The target is a DUF982 domain-containing protein from Rhizobiaceae, with this sequence: MHIPDVPWSIAVSVRLQNGSEHIFHGPYDALDFLENEWPLRHGQKYHRAIRSCRAALNKMTPLAIAREDFIAACLEAGMPAKAMPPVFYTGTAGARSTR
The binder is a nanobody, and the parent sequence at the outset is: QVKLEESGGGSVQAGGSLRLSCAASGHTDRISSMGWFRQVPGKEREGVARISSRLGQTWYADSVRDRFTISQDNAKNTVYLQMNSLKLEDTAIYYCTLVRPRRRYSGTEELVWGQGTQVTVSS

Modelled complex:
Amino acid sequence: MHIPDVPWSIAVSVRLQNGSEHIFHGPYDALDFLENEWPLRHGQKYHRAIRSCRAALNKMTPLAIAREDFIAACLEAGMPAKAMPPVFYTGTAGARSTR
Amino acid sequence: QVKLEESGGGSVQAGGSLRLSCAASGHTDRISSMGWFRQVPGKEREGVARISSRLGQTWYADSVRDRFTISQDNAKNTVYLQMNSLKLEDTAIYYCTLVRPRRRYSGTEELVWGQGTQVTVSS
């Protein structure tokens, strides 16, 4: 899949409402989650995150803006979210998100 | 679902050693990495050490490099953290963690946490 090769340099870790924690590596994965598994499909930050993730995938908005908007949407929906440097989940110095 | 069982925590004097173990059970196919975080009360969790399951590559936080060694036994889906030359600042709750891909979100990974084990270093 060609588009998933545009990752955030710093991934986002999110604790979902069922208590599980998931790592999102870029706007493609974030948008898929927003569109297909979001717990409440309303809210200002939810809609903003969808727009900015789509815009980032079309190279119309910086990746960092989409990342921050995704974090804000998660927080709005009651799902704690924070930065997750690659070394904390890959066990390597390199970014796993490119594989 | 995957379950992590930690063991080996406890109290030790500064300069001493402890060995932590963490065994994974349940759906343990396709593990990407296992490792350890720690948390001092009132502070954020921090990564300590991690090992990639396939290649055995390791990473360590600067504060523990040369004192801690992570290793794995893939036949038992178990990782170990050998902690030598322990210091007062190593006192924390140590959490085993496991990363694996989610089938439904092929680019997204699941991070599984253990319940934690207390390590206390005293002078």
């Amino acid at each position: 899949m060609h588009i998933p090769d545009v990752p955030w340099s710093i991934a986002v870790s999110v604790r979902l409402q069922n208590g599980s924690e998931h790592i999102f590596h870029g706007p493609y994965d974030a948008l898929d989650f927003l569109e297909n598994e979001w717990p409440l499909r309303h809210g200002q930050k939810y809609h903003r995150a969808i727009r900015s993730c789509r815009a980032a995938l079309n190279k119309m908005t910086p990746l960092a803006i989409a990342r921050e908007d995704f974090i804000a949407a998660c927080l709005e929906a009651g799902m704690p979210a924070k930065a997750m440097p690659p070394v904390f989940y890959t066990g390597t110095a390199g970014a796993r998100s490119t594989r | 679902q995957v379950k992590l069982e930690e063991s080996g925590g406890g109290s030790v004097q500064a300069g001493g050693s402890l060995r932590l173990s963490c065994a994974a059970s349940g759906h343990t196919d396709r593990i990407s990495s296992m490792g350890w975080f720690r948390q001092v009360p009132g502070k954020e969790r921090e990564g300590v050490a991690r090992i990639s399951s396939r290649l055995g590559q390791t990473w360590y936080a600067d504060s523990v490099r040369d004192r801690f060694t992570i290793s794995q036994d893939n036949a038992k889906n178990t990782v170990y953290l050998q902690m030598n030359s322990l210091k007062l600042e190593d006192t924390a709750i140590y959490y085993c963690t496991l990363v694996r891909p989610r089938r439904r979100y092929s680019g997204t990974e699941e991070l599984v946490w253990g319940q934690g084990t207390q390590v206390t270093v005293s002078s």
Structures and changes in binding are all computed here, and none has been measured. Residues are numbered sequentially along each chain as shown, not by an antibody scheme.

Trial 1: E110H

Glu110 of the binder sits in CDR3 and packs against the target's His22. The mutation E110H replaces its acid with an imidazole ring. How would you summarize the consequence for binding to the target?

Prediction: much reduced binding. The parent sequence stays as it is. The model does not settle on a reliable arrangement for the variant, so no new contacts can be described. A likely reason is charge: glutamate offers the target's histidine a negative partner, and a second histidine does not.

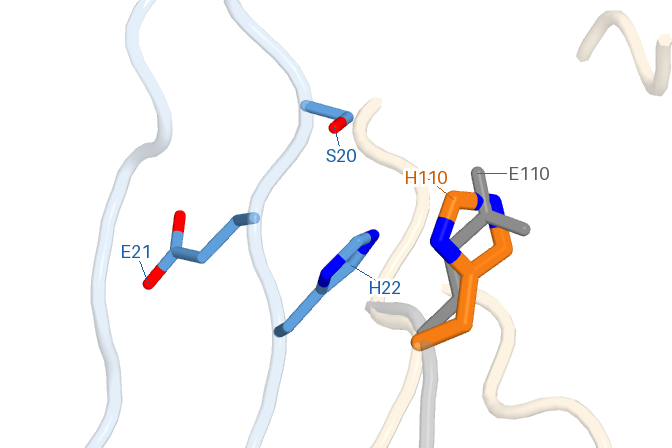
E110H laid onto the earlier design's pose, with the old side chain in gray, the new one in orange, and the target's Ser20, Glu21 and His22 in blue. In every panel, a dashed line is a polar contact in that particular model; the text counts only contacts that most of the models share.

Trial 2: S52G

Now CDR2. The binder's Ser52 makes only marginal contact with the target's Gly91, and S52G removes its small side chain altogether. Should we expect the mutation to leave binding intact, or to change it?

Prediction: change it, and greatly for the worse. Ser52 stays in the parent sequence. Again the modelled complex is too uncertain to read contacts from. So slight a contact hardly explains so large a loss. Glycine is the most flexible residue, and a looser CDR2 loop is one possible cause.

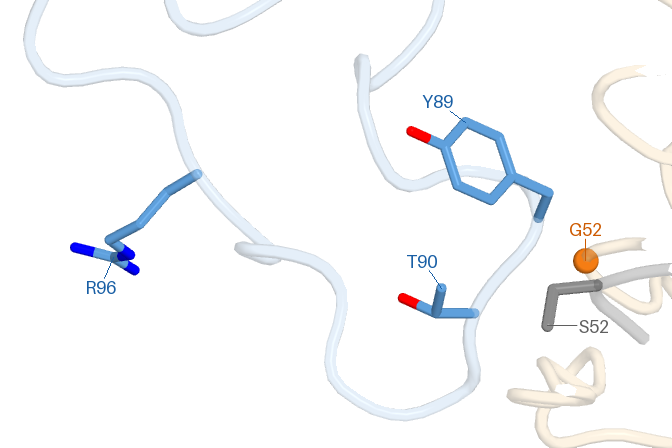
Close-up of S52G, with the target's Tyr89, Thr90 and Arg96.

Trial 3: G107V

Gly107 lies in CDR3 and just grazes the target's His25 and Asp29. G107V gives this bare position a small, branched, oily side chain. Can you tell whether that improves or worsens binding?

Prediction: it worsens binding, by a wide margin, and glycine is kept. The variant's pose cannot be trusted, so the new valine has no contacts to report. One inference is that valine adds bulk but no polar or charged group to answer a histidine and an aspartate.

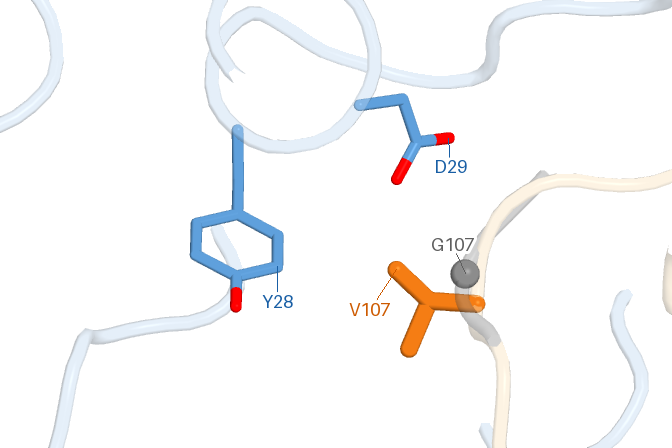
Close-up of G107V, with the target's Tyr28 and Asp29.

Trial 4: S33K

Ser33 is in CDR1 and has no lasting contact with the target. S33K swaps a small polar side chain for a long, positively charged one. Suppose you were tempted to drop this mutation from the panel. Would you miss a better binder?

Prediction: no, drop it; binding declines. The parent sequence is unchanged. The old residue touched nothing consistently and the new one has no dependable placement, so the contacts do not explain the result. At most, we can suspect that a long charged chain is unwelcome here.

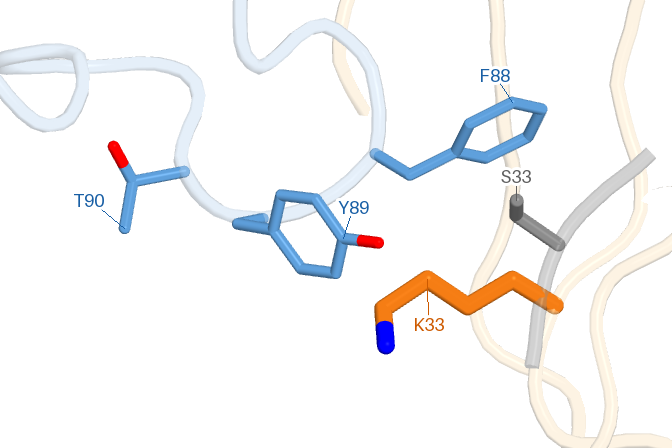
Close-up of S33K, with the target's Phe88, Tyr89 and Thr90.

Trial 5: R50M

The binder's Arg50, in CDR2, packs against the target's Phe88. R50M keeps a long side chain but trades its charge for an oily thioether. Phenylalanine is oily too. How would the mutation change the binder's engagement with the target?

Prediction: it weakens engagement severely, and Arg50 remains. No trustworthy pose emerges for the variant. Methionine might look like a natural partner for phenylalanine, yet the prediction goes the other way. Perhaps the arginine's positive charge matters beside the aromatic ring, as such charges often pair well with rings.

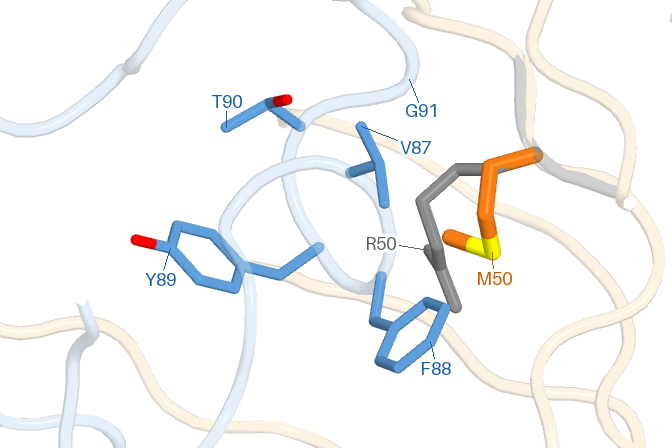
R50M laid onto the earlier design's pose, with the target's Val87, Phe88, Tyr89, Thr90 and Gly91.

Trial 6: E109K

Glu109 is a busy CDR3 residue. Its backbone hydrogen-bonds with the backbone of the target's Ile23, and it also makes a hydrogen bond to the target's His25. E109K reverses the charge of the side chain. Does it leave binding intact?

Prediction: no, it impairs binding badly. Glu109 is retained. The model offers no firm picture of the lysine's surroundings. The plausible loss is the acid itself, which suits a histidine neighbor better than a positive charge does.

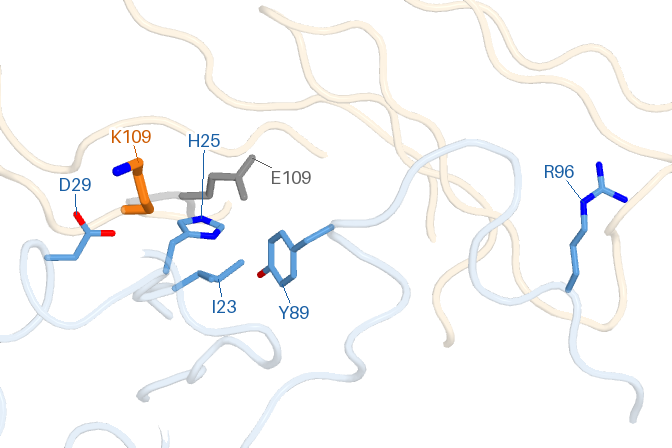
Close-up of E109K, with the target's Ile23, His25, Asp29, Tyr89 and Arg96.

Trial 7: R104S

Arg104, also in CDR3, has no steady contact with the target. R104S replaces it with something short and neutral. How would you summarize the effect on binding?

Prediction: strongly reduced binding, so the arginine stays. The variant's placement is unresolved, and the parent's contacts give no explanation. Loss of a positive charge facing a target with acidic residues nearby is a possible reason, but only that. A residue without a listed contact can still matter to the prediction.

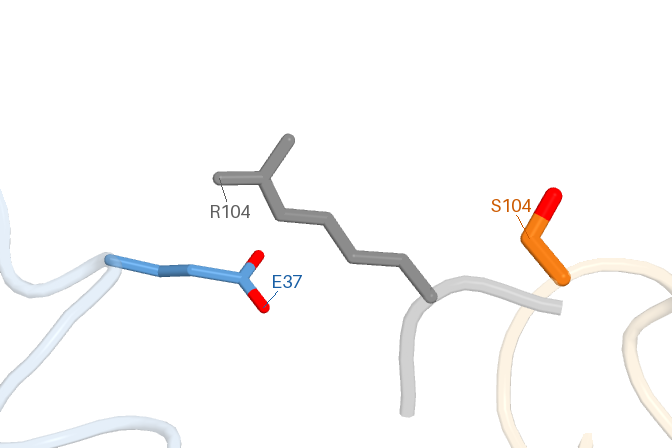
Close-up of R104S, with the target's Glu37.

Trial 8: L111I

Leu111 closes the contact stretch of CDR3. Its backbone hydrogen-bonds with the backbone of the target's Glu21, and the residue packs on the target's Glu21 and Ile23. L111I changes only the branching of an oily side chain. Should we expect binding to stay intact, or to change?

Prediction: change it, for the worse. Leucine is kept. With no settled pose for isoleucine, we cannot say which contact suffers. The inference is about shape: the two side chains have the same size and oiliness, so the position may be sensitive to where the branch falls.

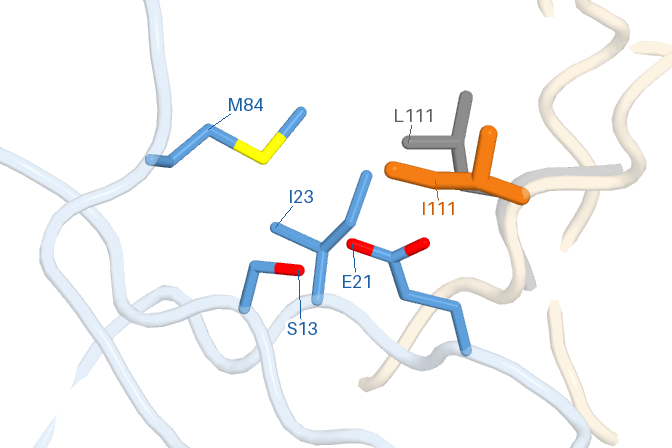
Close-up of L111I, with the target's Ser13, Glu21, Ile23 and Met84.

Trial 9: T108F

Thr108, in CDR3, packs on the target's Phe24. T108F places a large aromatic ring there, which sounds like a way to pair ring with ring. Can you tell whether it improves or worsens binding?

Prediction: it worsens binding considerably, and threonine survives in the parent sequence. The phenylalanine has no credible modelled position. A likely reason is that a purely oily side chain suits this place poorly, since the target's surface around Phe24 also carries polar and acidic residues.

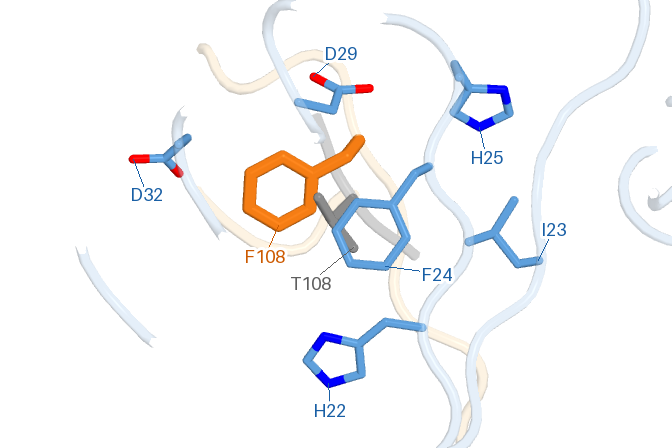
Close-up of T108F, with the target's His22, Ile23, Phe24, His25, Asp29 and Asp32.

Trial 10: T108L

The same binder residue, Thr108, and the same starting contact with the target's Phe24. This time T108L brings in a smaller oily side chain with no ring. Would leaving it off the panel cost us a better binder?

Prediction: no, leave it off; binding drops sharply. The parent sequence is still the starting design. Here too the pose is unreliable. Since an aromatic and an aliphatic replacement both fare badly, oiliness itself looks like the shared fault.

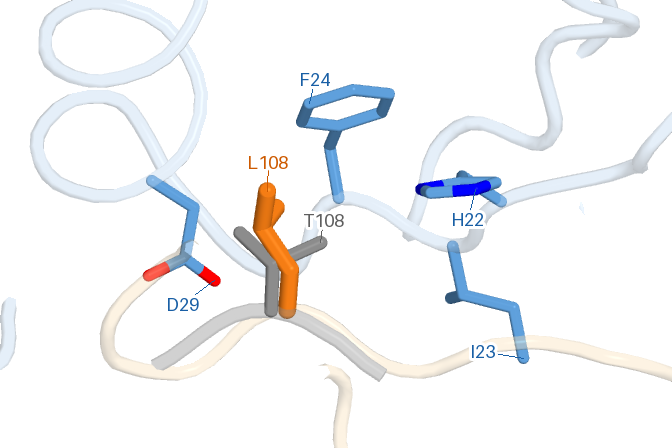
Close-up of T108L, with the target's His22, Ile23, Phe24 and Asp29.

Trial 11: G107R

Back to Gly107, which just grazes the target's His25 and Asp29. G107R gives it a long, positively charged side chain. How would this change the binder's engagement with the target?

Prediction: it strengthens engagement greatly, and G107R is carried into the parent sequence. The new arginine forms a salt bridge with the target's Asp5 and packs on His25, while its backbone hydrogen-bonds to His25 and Asp29. Nearby, the binder's Ser106 and the backbone of Thr108 gain hydrogen bonds to Asp29. The likely reason is charge with reach: arginine can answer an aspartate, which valine could not.

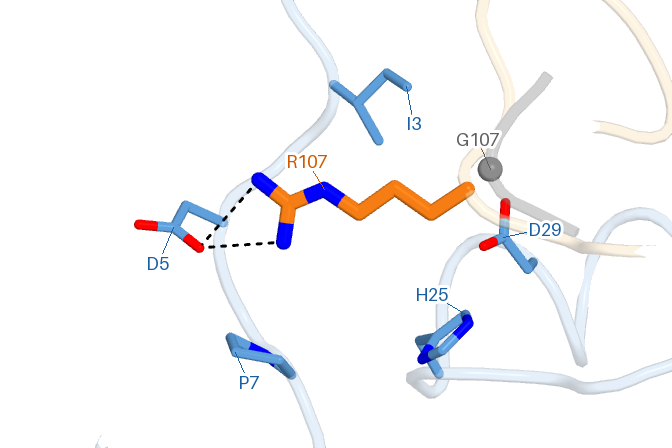
Close-up of G107R, with the target's Ile3, Asp5, Pro7, His25 and Asp29.

Trial 12: R103V

In the new parent sequence, the binder's Arg103 in CDR3 forms salt bridges with the target's Asp32 and Glu37. R103V puts a short, uncharged side chain in its place. Does it leave binding intact?

Prediction: no, it impairs binding, and Arg103 stays. Val103 makes no steady contact with the target. The hydrogen bonds from Ser106 and from the backbone of Thr108 to the target's Asp29 disappear as well. The simplest inference is that valine cannot replace a positive charge held between two acids.

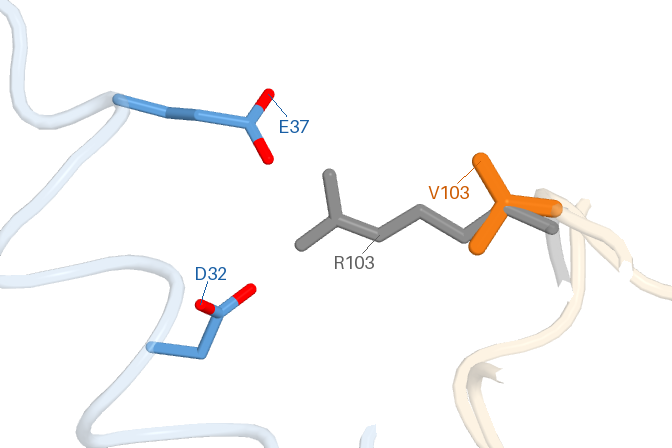
Close-up of R103V, with the target's Asp32 and Glu37.

Trial 13: T108R

Thr108 returns, now beside Arg107. It packs on the target's His22 and Phe24, and its backbone hydrogen-bonds to Asp29. T108R makes the side chain both long and positively charged. How would you summarize the consequence for binding?

Prediction: enhanced binding, and T108R joins G107R in the parent sequence. Arg108 keeps the earlier contacts, adds packing on the target's Asp29 and Phe33, and forms salt bridges with Asp32 and Glu37. The binder's Glu109 also gains packing on His25. Positive charge near acids is the likely benefit, and one that phenylalanine and leucine lack, although those two were tried before Arg107 was present.

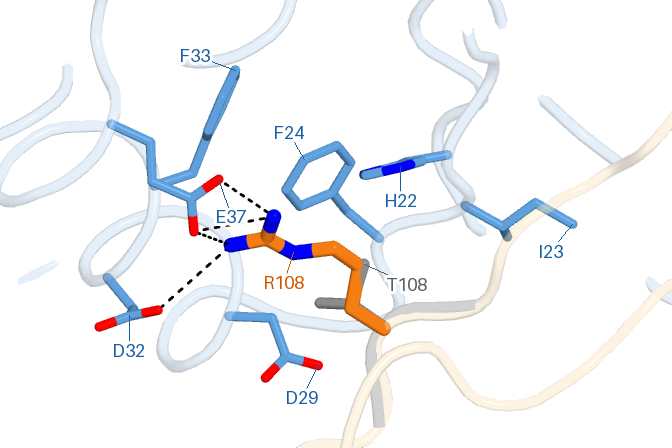
Close-up of T108R, with the target's His22, Ile23, Phe24, Asp29, Asp32, Phe33 and Glu37.

Trial 14: R102Y

The binder's Arg102, in CDR3, packs on the target's His22. In this parent sequence it has no listed salt bridge, though it had one with Glu37 in the starting design. R102Y exchanges charge for an aromatic ring. Should we expect binding to stay as it is, or to change?

Prediction: change it, for the better, and R102Y is carried forward. Tyr102 still packs on His22. Elsewhere the balance is mixed: Arg107 gains packing on the target's Asp5, but Arg108 loses its salt bridge with Asp32 and its packing on Phe33, and the binder's Tyr105 loses contact with Met1. The contact list therefore does not clearly explain the gain. An aromatic ring suiting a histidine is a reasonable guess.

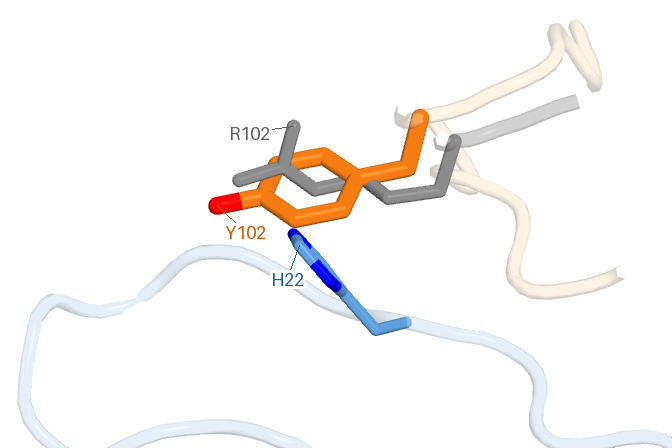
Close-up of R102Y, with the target's His22.

Trial 15: L111T

Leu111 now packs on the target's Glu21, Ile23 and Phe88, and still shares its backbone-to-backbone hydrogen bond with Glu21. L111T offers a smaller, partly polar side chain. Can you tell whether it improves or worsens binding?

Prediction: it worsens binding, and leucine holds its place. Thr111 keeps the backbone hydrogen bond but loses all the listed packing. That suggests the backbone bond alone is not enough, and that the oily side chain earns its keep against Ile23 and Phe88.

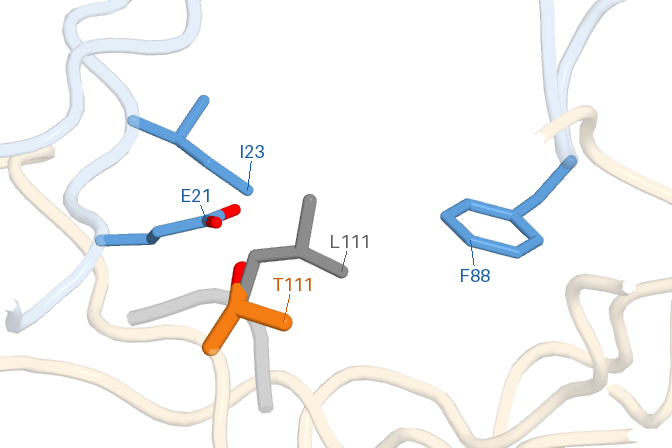
Close-up of L111T, with the target's Glu21, Ile23 and Phe88.

Trial 16: E109I

Glu109 pairs backbone to backbone with the target's Ile23, packs on Ile23 and His25, and hydrogen-bonds to His25. E109I keeps some bulk but removes the charge. If we dropped it from the panel, would we miss a better binder?

Prediction: no, drop it; binding falls steeply. The parent sequence keeps Glu109. Ile109 preserves the backbone pairing and the packing, and even adds contact with the target's Tyr89, but the other hydrogen bond to His25 is gone. Around it, Tyr102 gains a hydrogen bond to Glu37 and Arg107 a backbone one to His25, while Val99 loses packing on Ile23 and Arg107 on Asp5. The likely reason is the missing acid beside the histidine, which lysine also failed to supply.

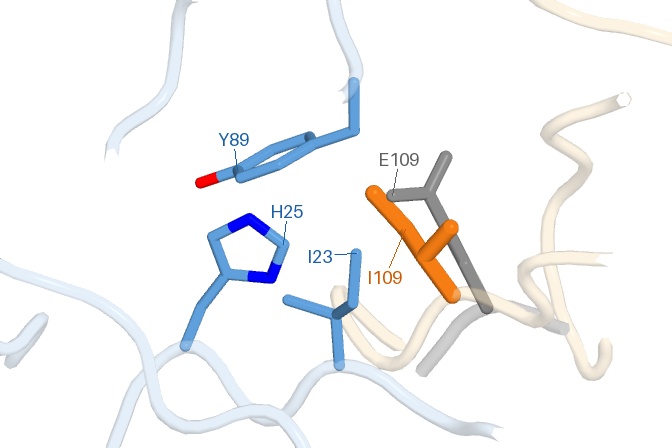
Close-up of E109I, with the target's Ile23, His25 and Tyr89.

Trial 17: L111S

Leu111 again, with the same backbone bond to the target's Glu21 and the same packing on Glu21, Ile23 and Phe88. L111S makes the side chain small and polar. How would it change the binder's engagement with the target?

Prediction: it weakens engagement, and Leu111 is kept. Ser111 retains the backbone bond and its packing on Glu21, but loses Ile23 and Phe88. A new salt bridge between the binder's Glu44 and the target's Lys82 does not rescue it. As with threonine, the probable cost is the lost oily contact.

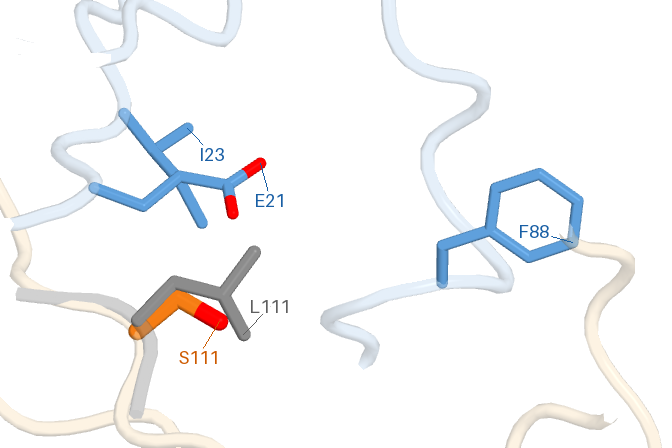
Close-up of L111S, with the target's Glu21, Ile23 and Phe88.

The best design overall

The best design carries G107R, T108R and R102Y together, and its predicted binding is far better than that of the starting design. Its sequence is: QVKLEESGGGSVQAGGSLRLSCAASGHTDRISSMGWFRQVPGKEREGVARISSRLGQTWYADSVRDRFTISQDNAKNTVYLQMNSLKLEDTAIYYCTLVRPYRRYSRREELVWGQGTQVTVSS

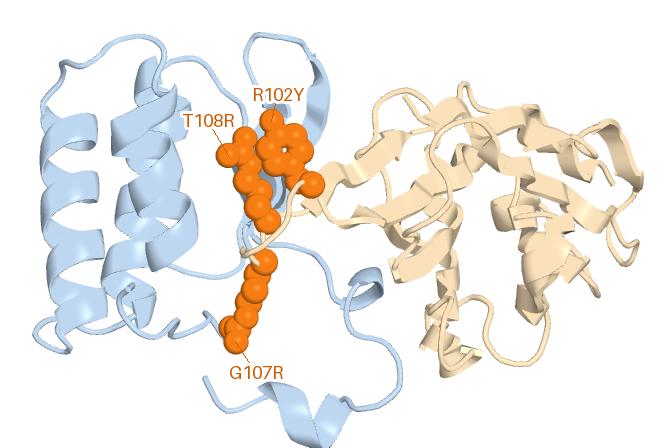
The whole final complex, with the target in pale blue, the binder in pale orange, and the side chains that differ from the start as orange spheres.

What this target wants from a binder

The predictions favor a CDR3 that brings positive charge to the target's acidic residues. In the final model, Arg107 reaches Asp5, Arg103 bridges Asp32 and Glu37, and Arg108 bridges Glu37. At 107 and 108, arginine is favored where oily side chains fail, though at 108 the comparison spans two different parent sequences. At 103, valine is a poor substitute.

Charge is not the answer everywhere. Position 102, against His22, favors tyrosine over arginine, for reasons the contacts leave open. Positions 109 and 110 favor glutamate near His25 and His22; lysine and isoleucine fail at the first, histidine at the second. Position 111 favors leucine, which packs on Ile23 and Phe88, and the predictions advise against isoleucine, threonine and serine there.

Outside CDR3, Arg50 is best left alone beside Phe88, as methionine is predicted to cost a great deal. In the final model, Phe37 and Trp59 also cover the target's stretch around Val87 and Phe88, but neither was varied, so their importance is only suggested. Finally, be wary of changing Ser33, Ser52 and Arg104: each has little or no direct contact, yet the one replacement tried at each is predicted to hurt, and the contacts do not say why.